The target is a nucleotidyltransferase family protein from Clostridium, possibly a single domain of it.

Target sequence: MKTGAVVVAAGMSSRMNDFKPMMKNGSITIINRVITTLKQAGVDIVVVITGFQSKMLEKHLSKENIICLYNENYETTEMLDSAKIGLQYLMNKCDKILFTPADIPLFSVHTVKNF

Starting binder sequence: QKDIAEYLNFDGIEAVIIFPKKDGKRVVFMKLLVKNKNNGRELEFIFQFAYYDEDDPEYVRRLIEKFARLFIELAKQ

A model of the two together, with the target as the first chain:
Amino acid sequence: MKTGAVVVAAGMSSRMNDFKPMMKNGSITIINRVITTLKQAGVDIVVVITGFQSKMLEKHLSKENIICLYNENYETTEMLDSAKIGLQYLMNKCDKILFTPADIPLFSVHTVKNF
Amino acid sequence: QKDIAEYLNFDGIEAVIIFPKKDGKRVVFMKLLVKNKNNGRELEFIFQFAYYDEDDPEYVRRLIEKFARLFIELAKQ
């Protein structure tokens, strides 16, 4: 069984008017923590959907072993449209797919493994 | 707060949606188990998202339904 994850980081947080995945939670960014948790849980393929400030985010993630996919319509589409891009990429590669927005740092390895 | 489970059957696709709720925390986890009876493919979708006290609960419910329908539609491929 191969496991994939879609991490959506395409838009600004409307609640904070900032780009929350790049905010730090301690010494690392929120998105780094999410990616680390997924890899530690044994996720085989991590796909990050980018949009807002995609070049900065992709550079930030350049040393991670992950795949970035750009939603060129990020300004006019919802999180679901970004999710579809990632899911379409993973459907033929994985039998278990996890989805998360990039701005939720509360995942634990235990939570991911037990879902 | 308690888990909510829904059972769906569309066009040869069987799906089970589980909506775990957690005290005081605004993260929703949902698991969708999809078996495509036409090709025998079995897929498992797990998703989380955050919602906050100020969010419209109906919007959150509709978002959950949209994700479930998307997963089911993609599983038909």
């Amino acid at each position: 069984m191969k496991t994939g994850a879609v991490v959506v980081a395409a838009g600004m947080s409307s609640r904070m008017n900032d780009f929350k995945p790049m905010m730090k939670n301690g010494s690392i960014t929120i998105i780094n923590r999410v990616i680390t948790t997924l890899k530690q849980a044994g996720v085989d393929i991590v796909v990050v959907i980018t949009g807002f400030q995609s070049k900065m985010l992709e550079k930030h993630l350049s040393k991670e072993n992950i795949i970035c996919l750009y939603n060129e319509n990020y300004e006019t589409t919802e999180m679901l449209d970004s999710a579809k891009i990632g899911l379409q990429y993973l459907m033929n590669k994985c039998d278990k797919i996890l989805f998360t927005p990039a701005d939720i740092p509360l995942f634990s390895v235990h939570t991911v493994k037990n879902f | 707060q308690k888990d909510i489970a829904e059972y769906l059957n569309f066009d040869g696709i069987e799906a089970v949606i589980i909506f775990p709720k957690k005290d005081g925390k605004r993260v929703v986890f949902m698991k969708l188990l999809v078996k495509n009876k036409n090709n025998g493919r079995e897929l498992e979708f797990i998703f989380q998202f955050a919602y906050y006290d100020e969010d419209d609960p109906e919007y959150v419910r509709r978002l959950i339904e949209k994700f479930a329908r998307l997963f089911i539609e993609l599983a038909k491929q």

All structures and binding effects described here are computed, not measured.

Binding with L74V is predicted to hold. In the binder's second helix, leucine lies against the target's L87, Q88 and M91. The shorter valine loses Q88 but keeps both hydrophobic partners, which probably matter more. The starting binder remains the best design so far.

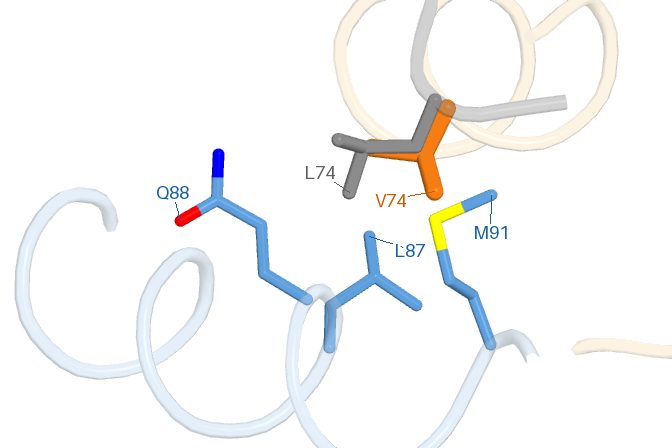
L74V beside target L87, Q88 and M91, with the old side chain gray, the new one orange and target residues blue. These views use one predicted model apiece and draw its polar contacts as dashes; the text follows the consensus of the predictions, so the two can differ.

The model suggests that F47V, Q48A and D53E together raise affinity. On the binder's third strand, valine still meets the target's F99. Alanine keeps the backbone pairing with F99 and touches T100, but gives up glutamine's hydrogen bond to T100 and its contacts with I104 and F107. Loop position 53 has no steady contact either way. Smaller side chains may let the strand settle more easily, though no single substitution can be credited. All three are carried forward.

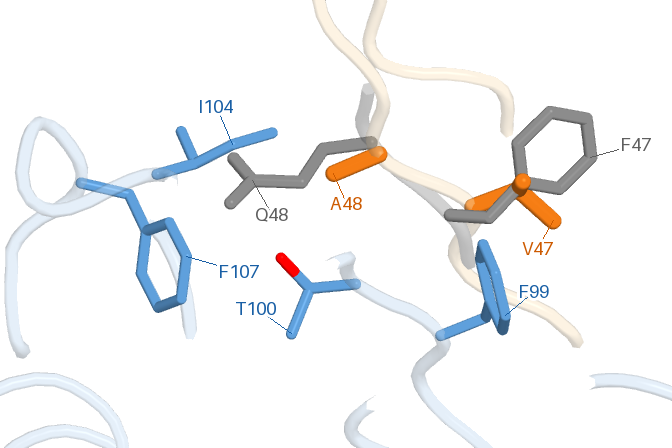
Q48A and F47V near target F99, T100, I104 and F107.

Swapped into the best design so far, K66R does not alter predicted binding. Arginine keeps this helix position against the target's L80 and adds a salt bridge to E78. An exposed ion pair may gain little over contact with water, and lysine stays.

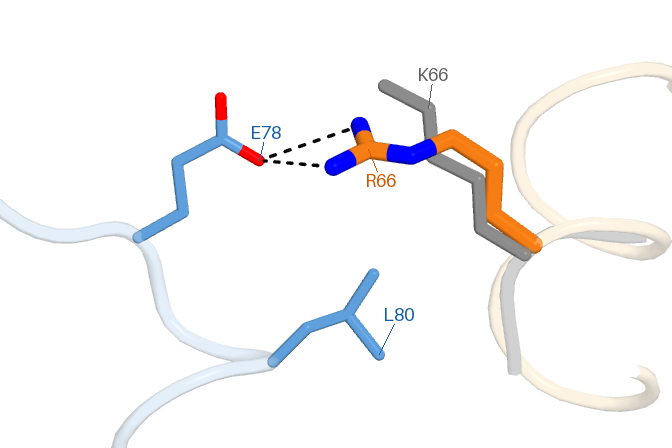
K66R beside target E78 and L80.

Following N36R, the target is expected to be bound less well. Asparagine on the binder's second strand has no steady partner, whereas arginine hydrogen-bonds to the target's N92 and the backbone of M91. Meanwhile, the binder's I17 and K31 stop resting against target F115, so the new bonds may come at the cost of fit elsewhere. The substitution is dropped.

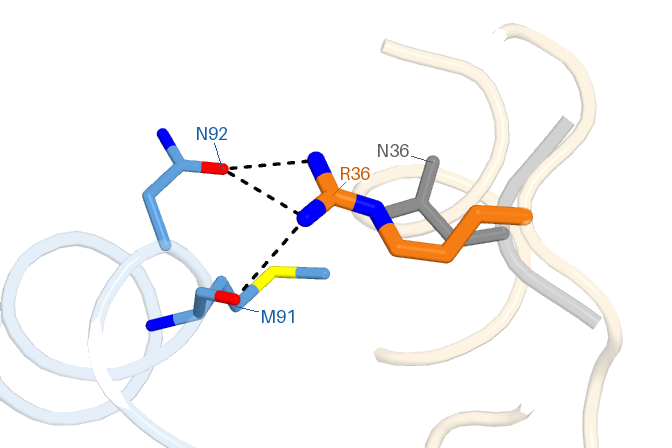
N36R beside target M91 and N92.

F19Y, E44L and Y52F together destabilize the modelled complex and are set aside. Binder position 19 has no steady contact before or after. On the third strand, leucine preserves the backbone bonds to the target's D95 and I97 but puts a nonpolar group beside the charged K96. Position 52 loses its hydroxyl and its contact with target R15. Either loss of polarity could be responsible.

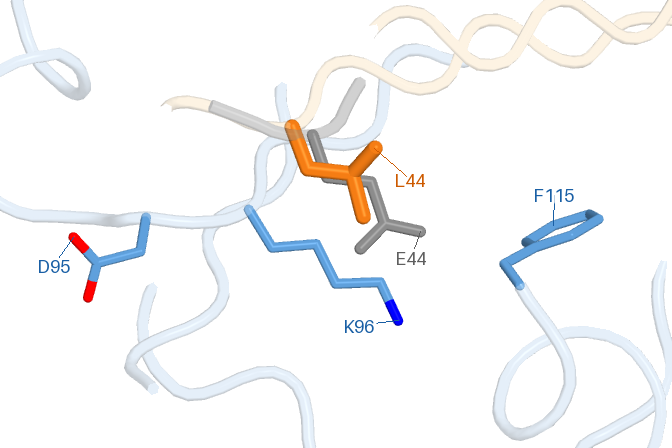
E44L near target D95, K96 and F115.

Binding with F45I, E54W and L74S is predicted to worsen. Strand position 45 trades the target's L87 and I97 for F99, and tryptophan in the loop removes a salt bridge to R15. Serine keeps only M91, where leucine also reached K84 and L87. Since valine was tolerated at 74, a small polar residue may cover this hydrophobic patch too poorly, but the three effects cannot be separated. None is kept.

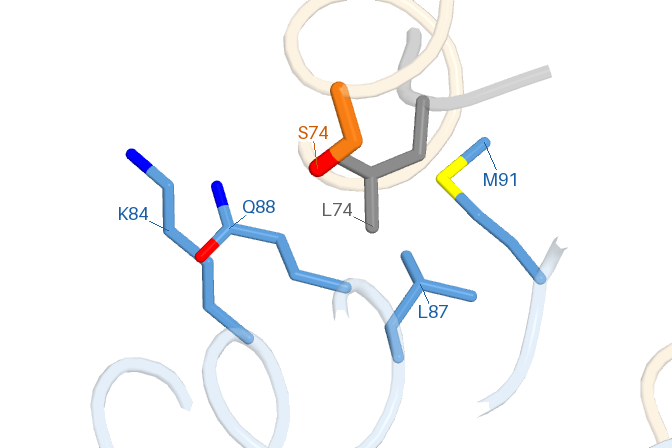
L74S near target K84, L87, Q88 and M91.

The model suggests that F45M, I46V and F71P leave affinity lower than before, so they are discarded. Methionine, like isoleucine earlier, moves from the target's L87 and I97 to F99. Valine retains the strand pairing and the contacts with L98 and F115, but loses K96. Proline keeps L87, loses F99 and may distort the binder's second helix. Removing both aromatic rings plausibly thins the hydrophobic center of the interface.

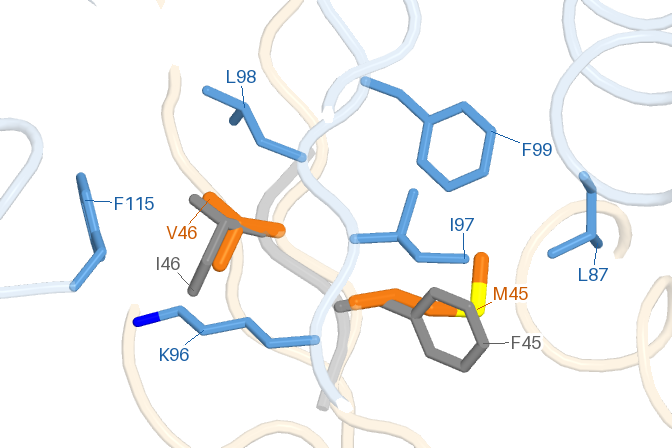
I46V and F45M among target L87, K96, I97, L98, F99 and F115.

Introduced into the best design so far, A50I impairs predicted binding. Both side chains meet the target's I104 from the third strand, so the added bulk finds no new partner. Binder contacts with F115 and L87 are lost elsewhere, suggesting that isoleucine nudges the chains out of their fit. Alanine stays.

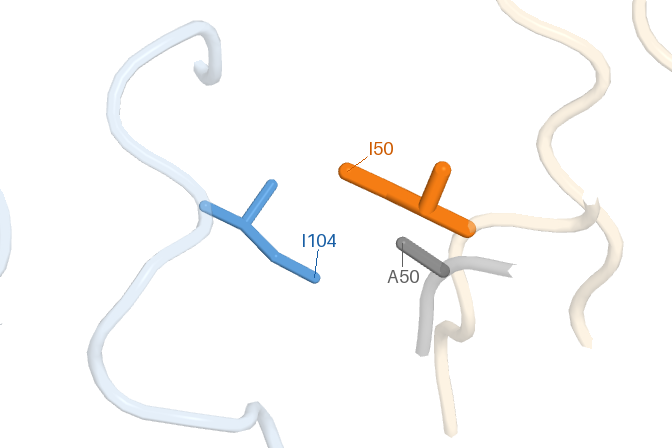
A50I beside target I104.

Following V47I, F49H and L70Q, the target should be bound about as well as before, according to the model. On the strand, isoleucine only grazes the target's F99, and histidine is as marginal near I104 as phenylalanine was. In the helix, glutamine keeps leucine's contact with L80 and also lies along K84, hydrogen-bonding to it. Position 70 thus seems to accept a polar group, but the candidate is not adopted.

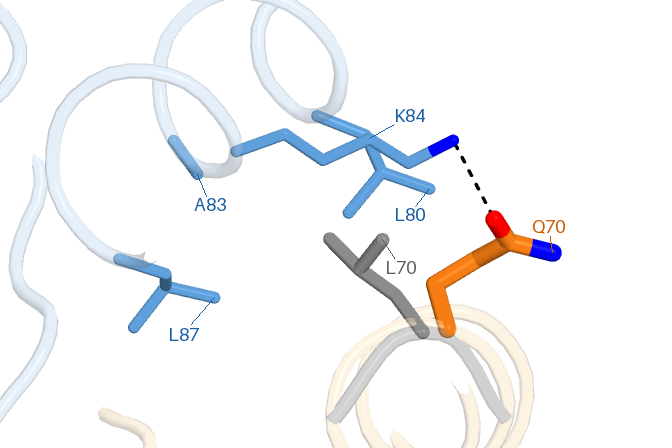
L70Q near target L80, A83, K84 and L87.

The computed effect of F29M, K66Q and A75R is a less stable complex. Methionine on the second strand reaches the same target residues as phenylalanine, F107, T111 and F115, though a flexible chain may fill that space less well than a ring. Glutamine keeps L80 and hydrogen-bonds to E78, while arginine at 75 loses alanine's faint touch on M91. These contacts point to no clear cause, and the set is dropped.

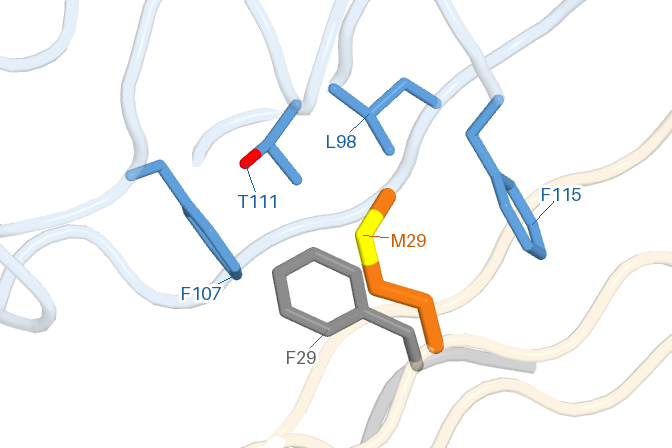
F29M near target L98, F107, T111 and F115.

Binding with F71Y is predicted to weaken. The helix's phenylalanine sits against the target's L87 and F99, while tyrosine keeps L87 and exchanges F99 for M91. The added hydroxyl gains no hydrogen bond to the target and probably suits these nonpolar surroundings poorly. Phenylalanine is retained.

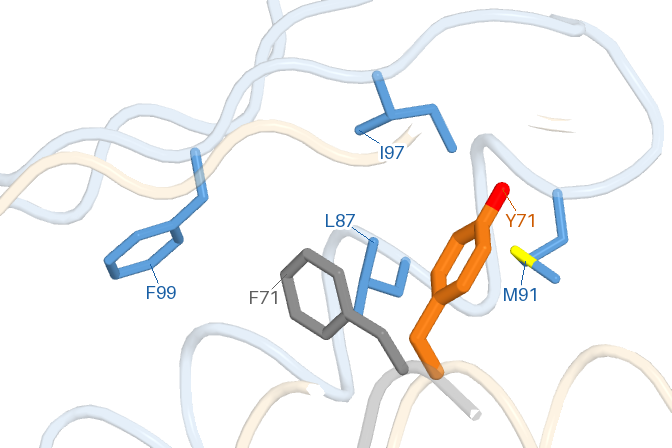
F71Y among target L87, M91, I97 and F99.

The model suggests that E42Q, V47T and E54R reduce affinity. Strand position 42 only brushes the target's D95 in either form. Threonine still meets F99 but brings a hydroxyl to an aromatic surface. Arginine at 54 removes the salt bridge to target R15 and gives the loop a like charge. Both are plausible costs, and none of the three substitutions is kept.

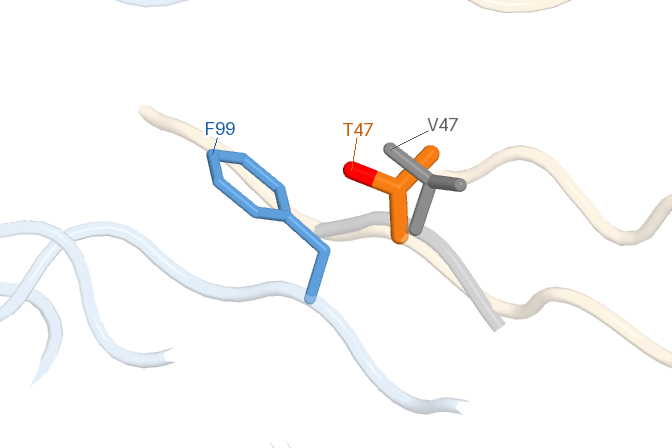
V47T beside target F99.

Placed in the best design so far, E44W, L70I and F71W severely impair predicted binding and are rejected. Position 44 keeps its backbone bonds and its contact with the target's K96, but loses the complementary charge. Isoleucine still meets L80, although its branching is less favorable in a helix. Tryptophan at 71 keeps L87 and, like proline and tyrosine, loses F99. The modest contact changes do not explain so large a drop.

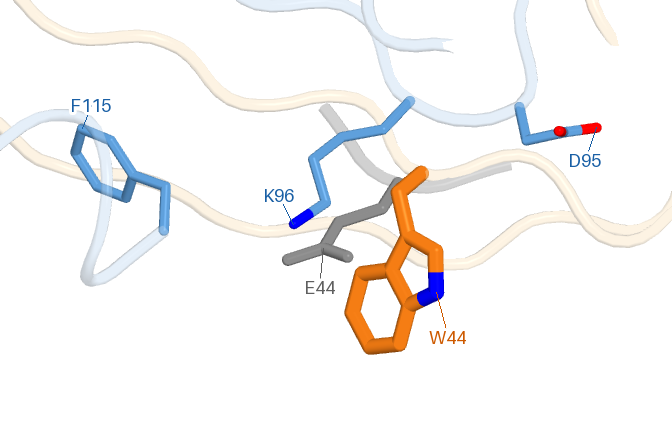
E44W near target D95, K96 and F115.

Following A48D, the target is expected to be bound more weakly. Alanine pairs with the backbone of the target's F99 and rests against T100. Aspartate loses that pairing and only skims F99, T100, P101, I104 and F107. The neutral glutamine maintained the pairing, so a charge in this largely nonpolar spot is the likely problem. Alanine remains.

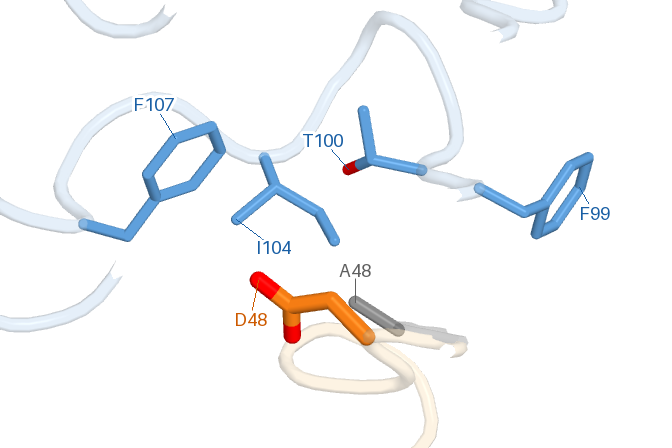
A48D near target F99, T100, I104 and F107.

F19Y, E44T and F49Y together leave the modelled complex about as stable as before and are not carried forward. Position 19 again has no steady partner, while tyrosine at 49 makes firmer contact with the target's P101. Threonine preserves the backbone bonds to D95 and I97 and the contact with K96, so a negative charge at 44 appears dispensable. Binder contacts with F115 lapse here too, so their loss alone cannot account for earlier setbacks.

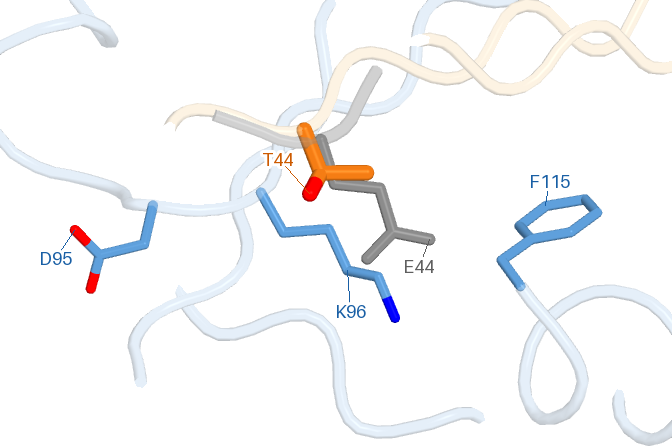
E44T near target D95, K96 and F115.

Binding with L70Y is predicted to improve. Where leucine meets only the target's L80, tyrosine spans L80 and K84 and hydrogen-bonds to the L80 backbone. Elsewhere, binder K66 forms a salt bridge with target E78, and binder A15 reaches F115. Glutamine also offered a hydrogen bond from position 70 without a net gain, so the benefit may lie in combining a broad ring with a polar tip. This becomes the best design so far.

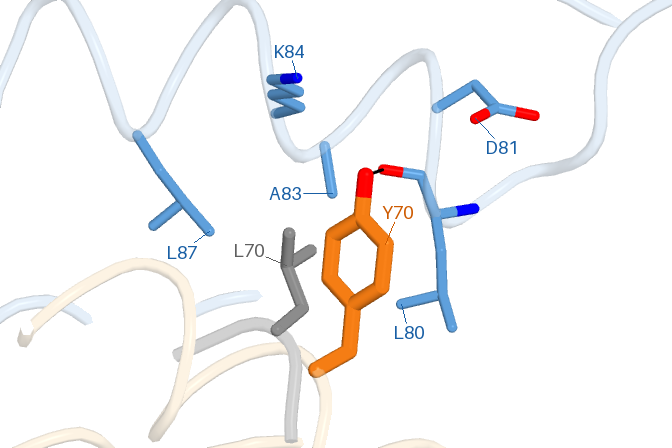
L70Y near target L80, D81, A83, K84 and L87.

The model suggests that K66P lowers affinity. Proline gives up the salt bridge to the target's E78 and scarcely reaches L80, and binder Y70 loses its hydrogen bond to the L80 backbone. Lacking a backbone amide hydrogen, proline probably disturbs the helix that positions the tyrosine. Lysine is kept.

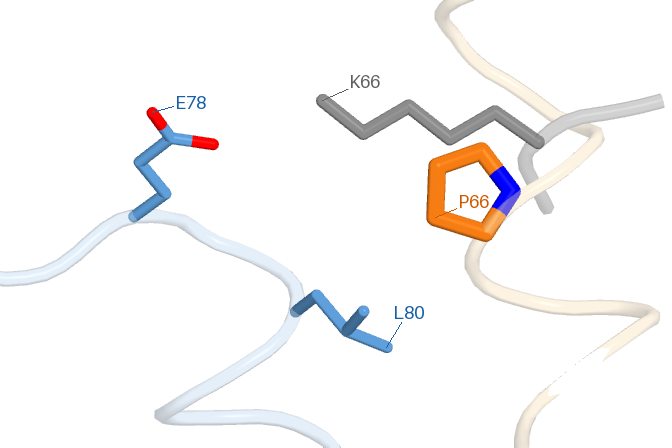
K66P beside target E78 and L80.

The best design overall carries F47V, Q48A, D53E and L70Y. It is predicted to bind better than the starting binder, with a confidently modelled interface.

Its sequence: QKDIAEYLNFDGIEAVIIFPKKDGKRVVFMKLLVKNKNNGRELEFIVAFAYYEEDDPEYVRRLIEKFARYFIELAKQ

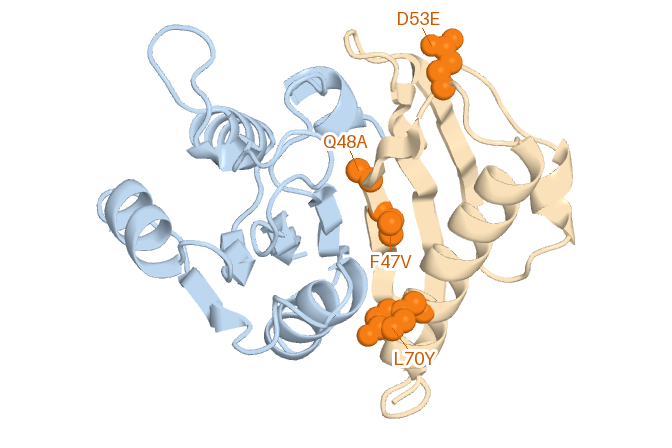
The whole final complex, with the target pale blue, the binder pale orange and side chains that differ from the start as orange spheres.

The predictions favor a binder whose third strand pairs, through the backbones of positions 44, 46 and 48, with the target's D95, I97 and F99. Hydrophobic side chains surround this pairing: binder F45 and F71 cover target L87, I97 and F99, I46 meets L98 and F115, and F29 meets F107, T111 and F115. Phenylalanine is the preferred residue at 71, and the models support keeping it at 45 and 29, although those were only changed in combination. Positions 48 and 50 do best with alanine, and 47 suits a modest aliphatic residue.

Along the target's helix, the predictions favor tyrosine at binder position 70, lysine or arginine at 66, and leucine or valine at 74. At the polar margins, they support retaining binder R41 by target D95, glutamate or threonine at 44 by K96, and Y52 by R15. They disfavor proline in the binding helix, aspartate at 48, extra bulk at 50 or 71, and arginine at 36, where new hydrogen bonds come with weaker predicted binding.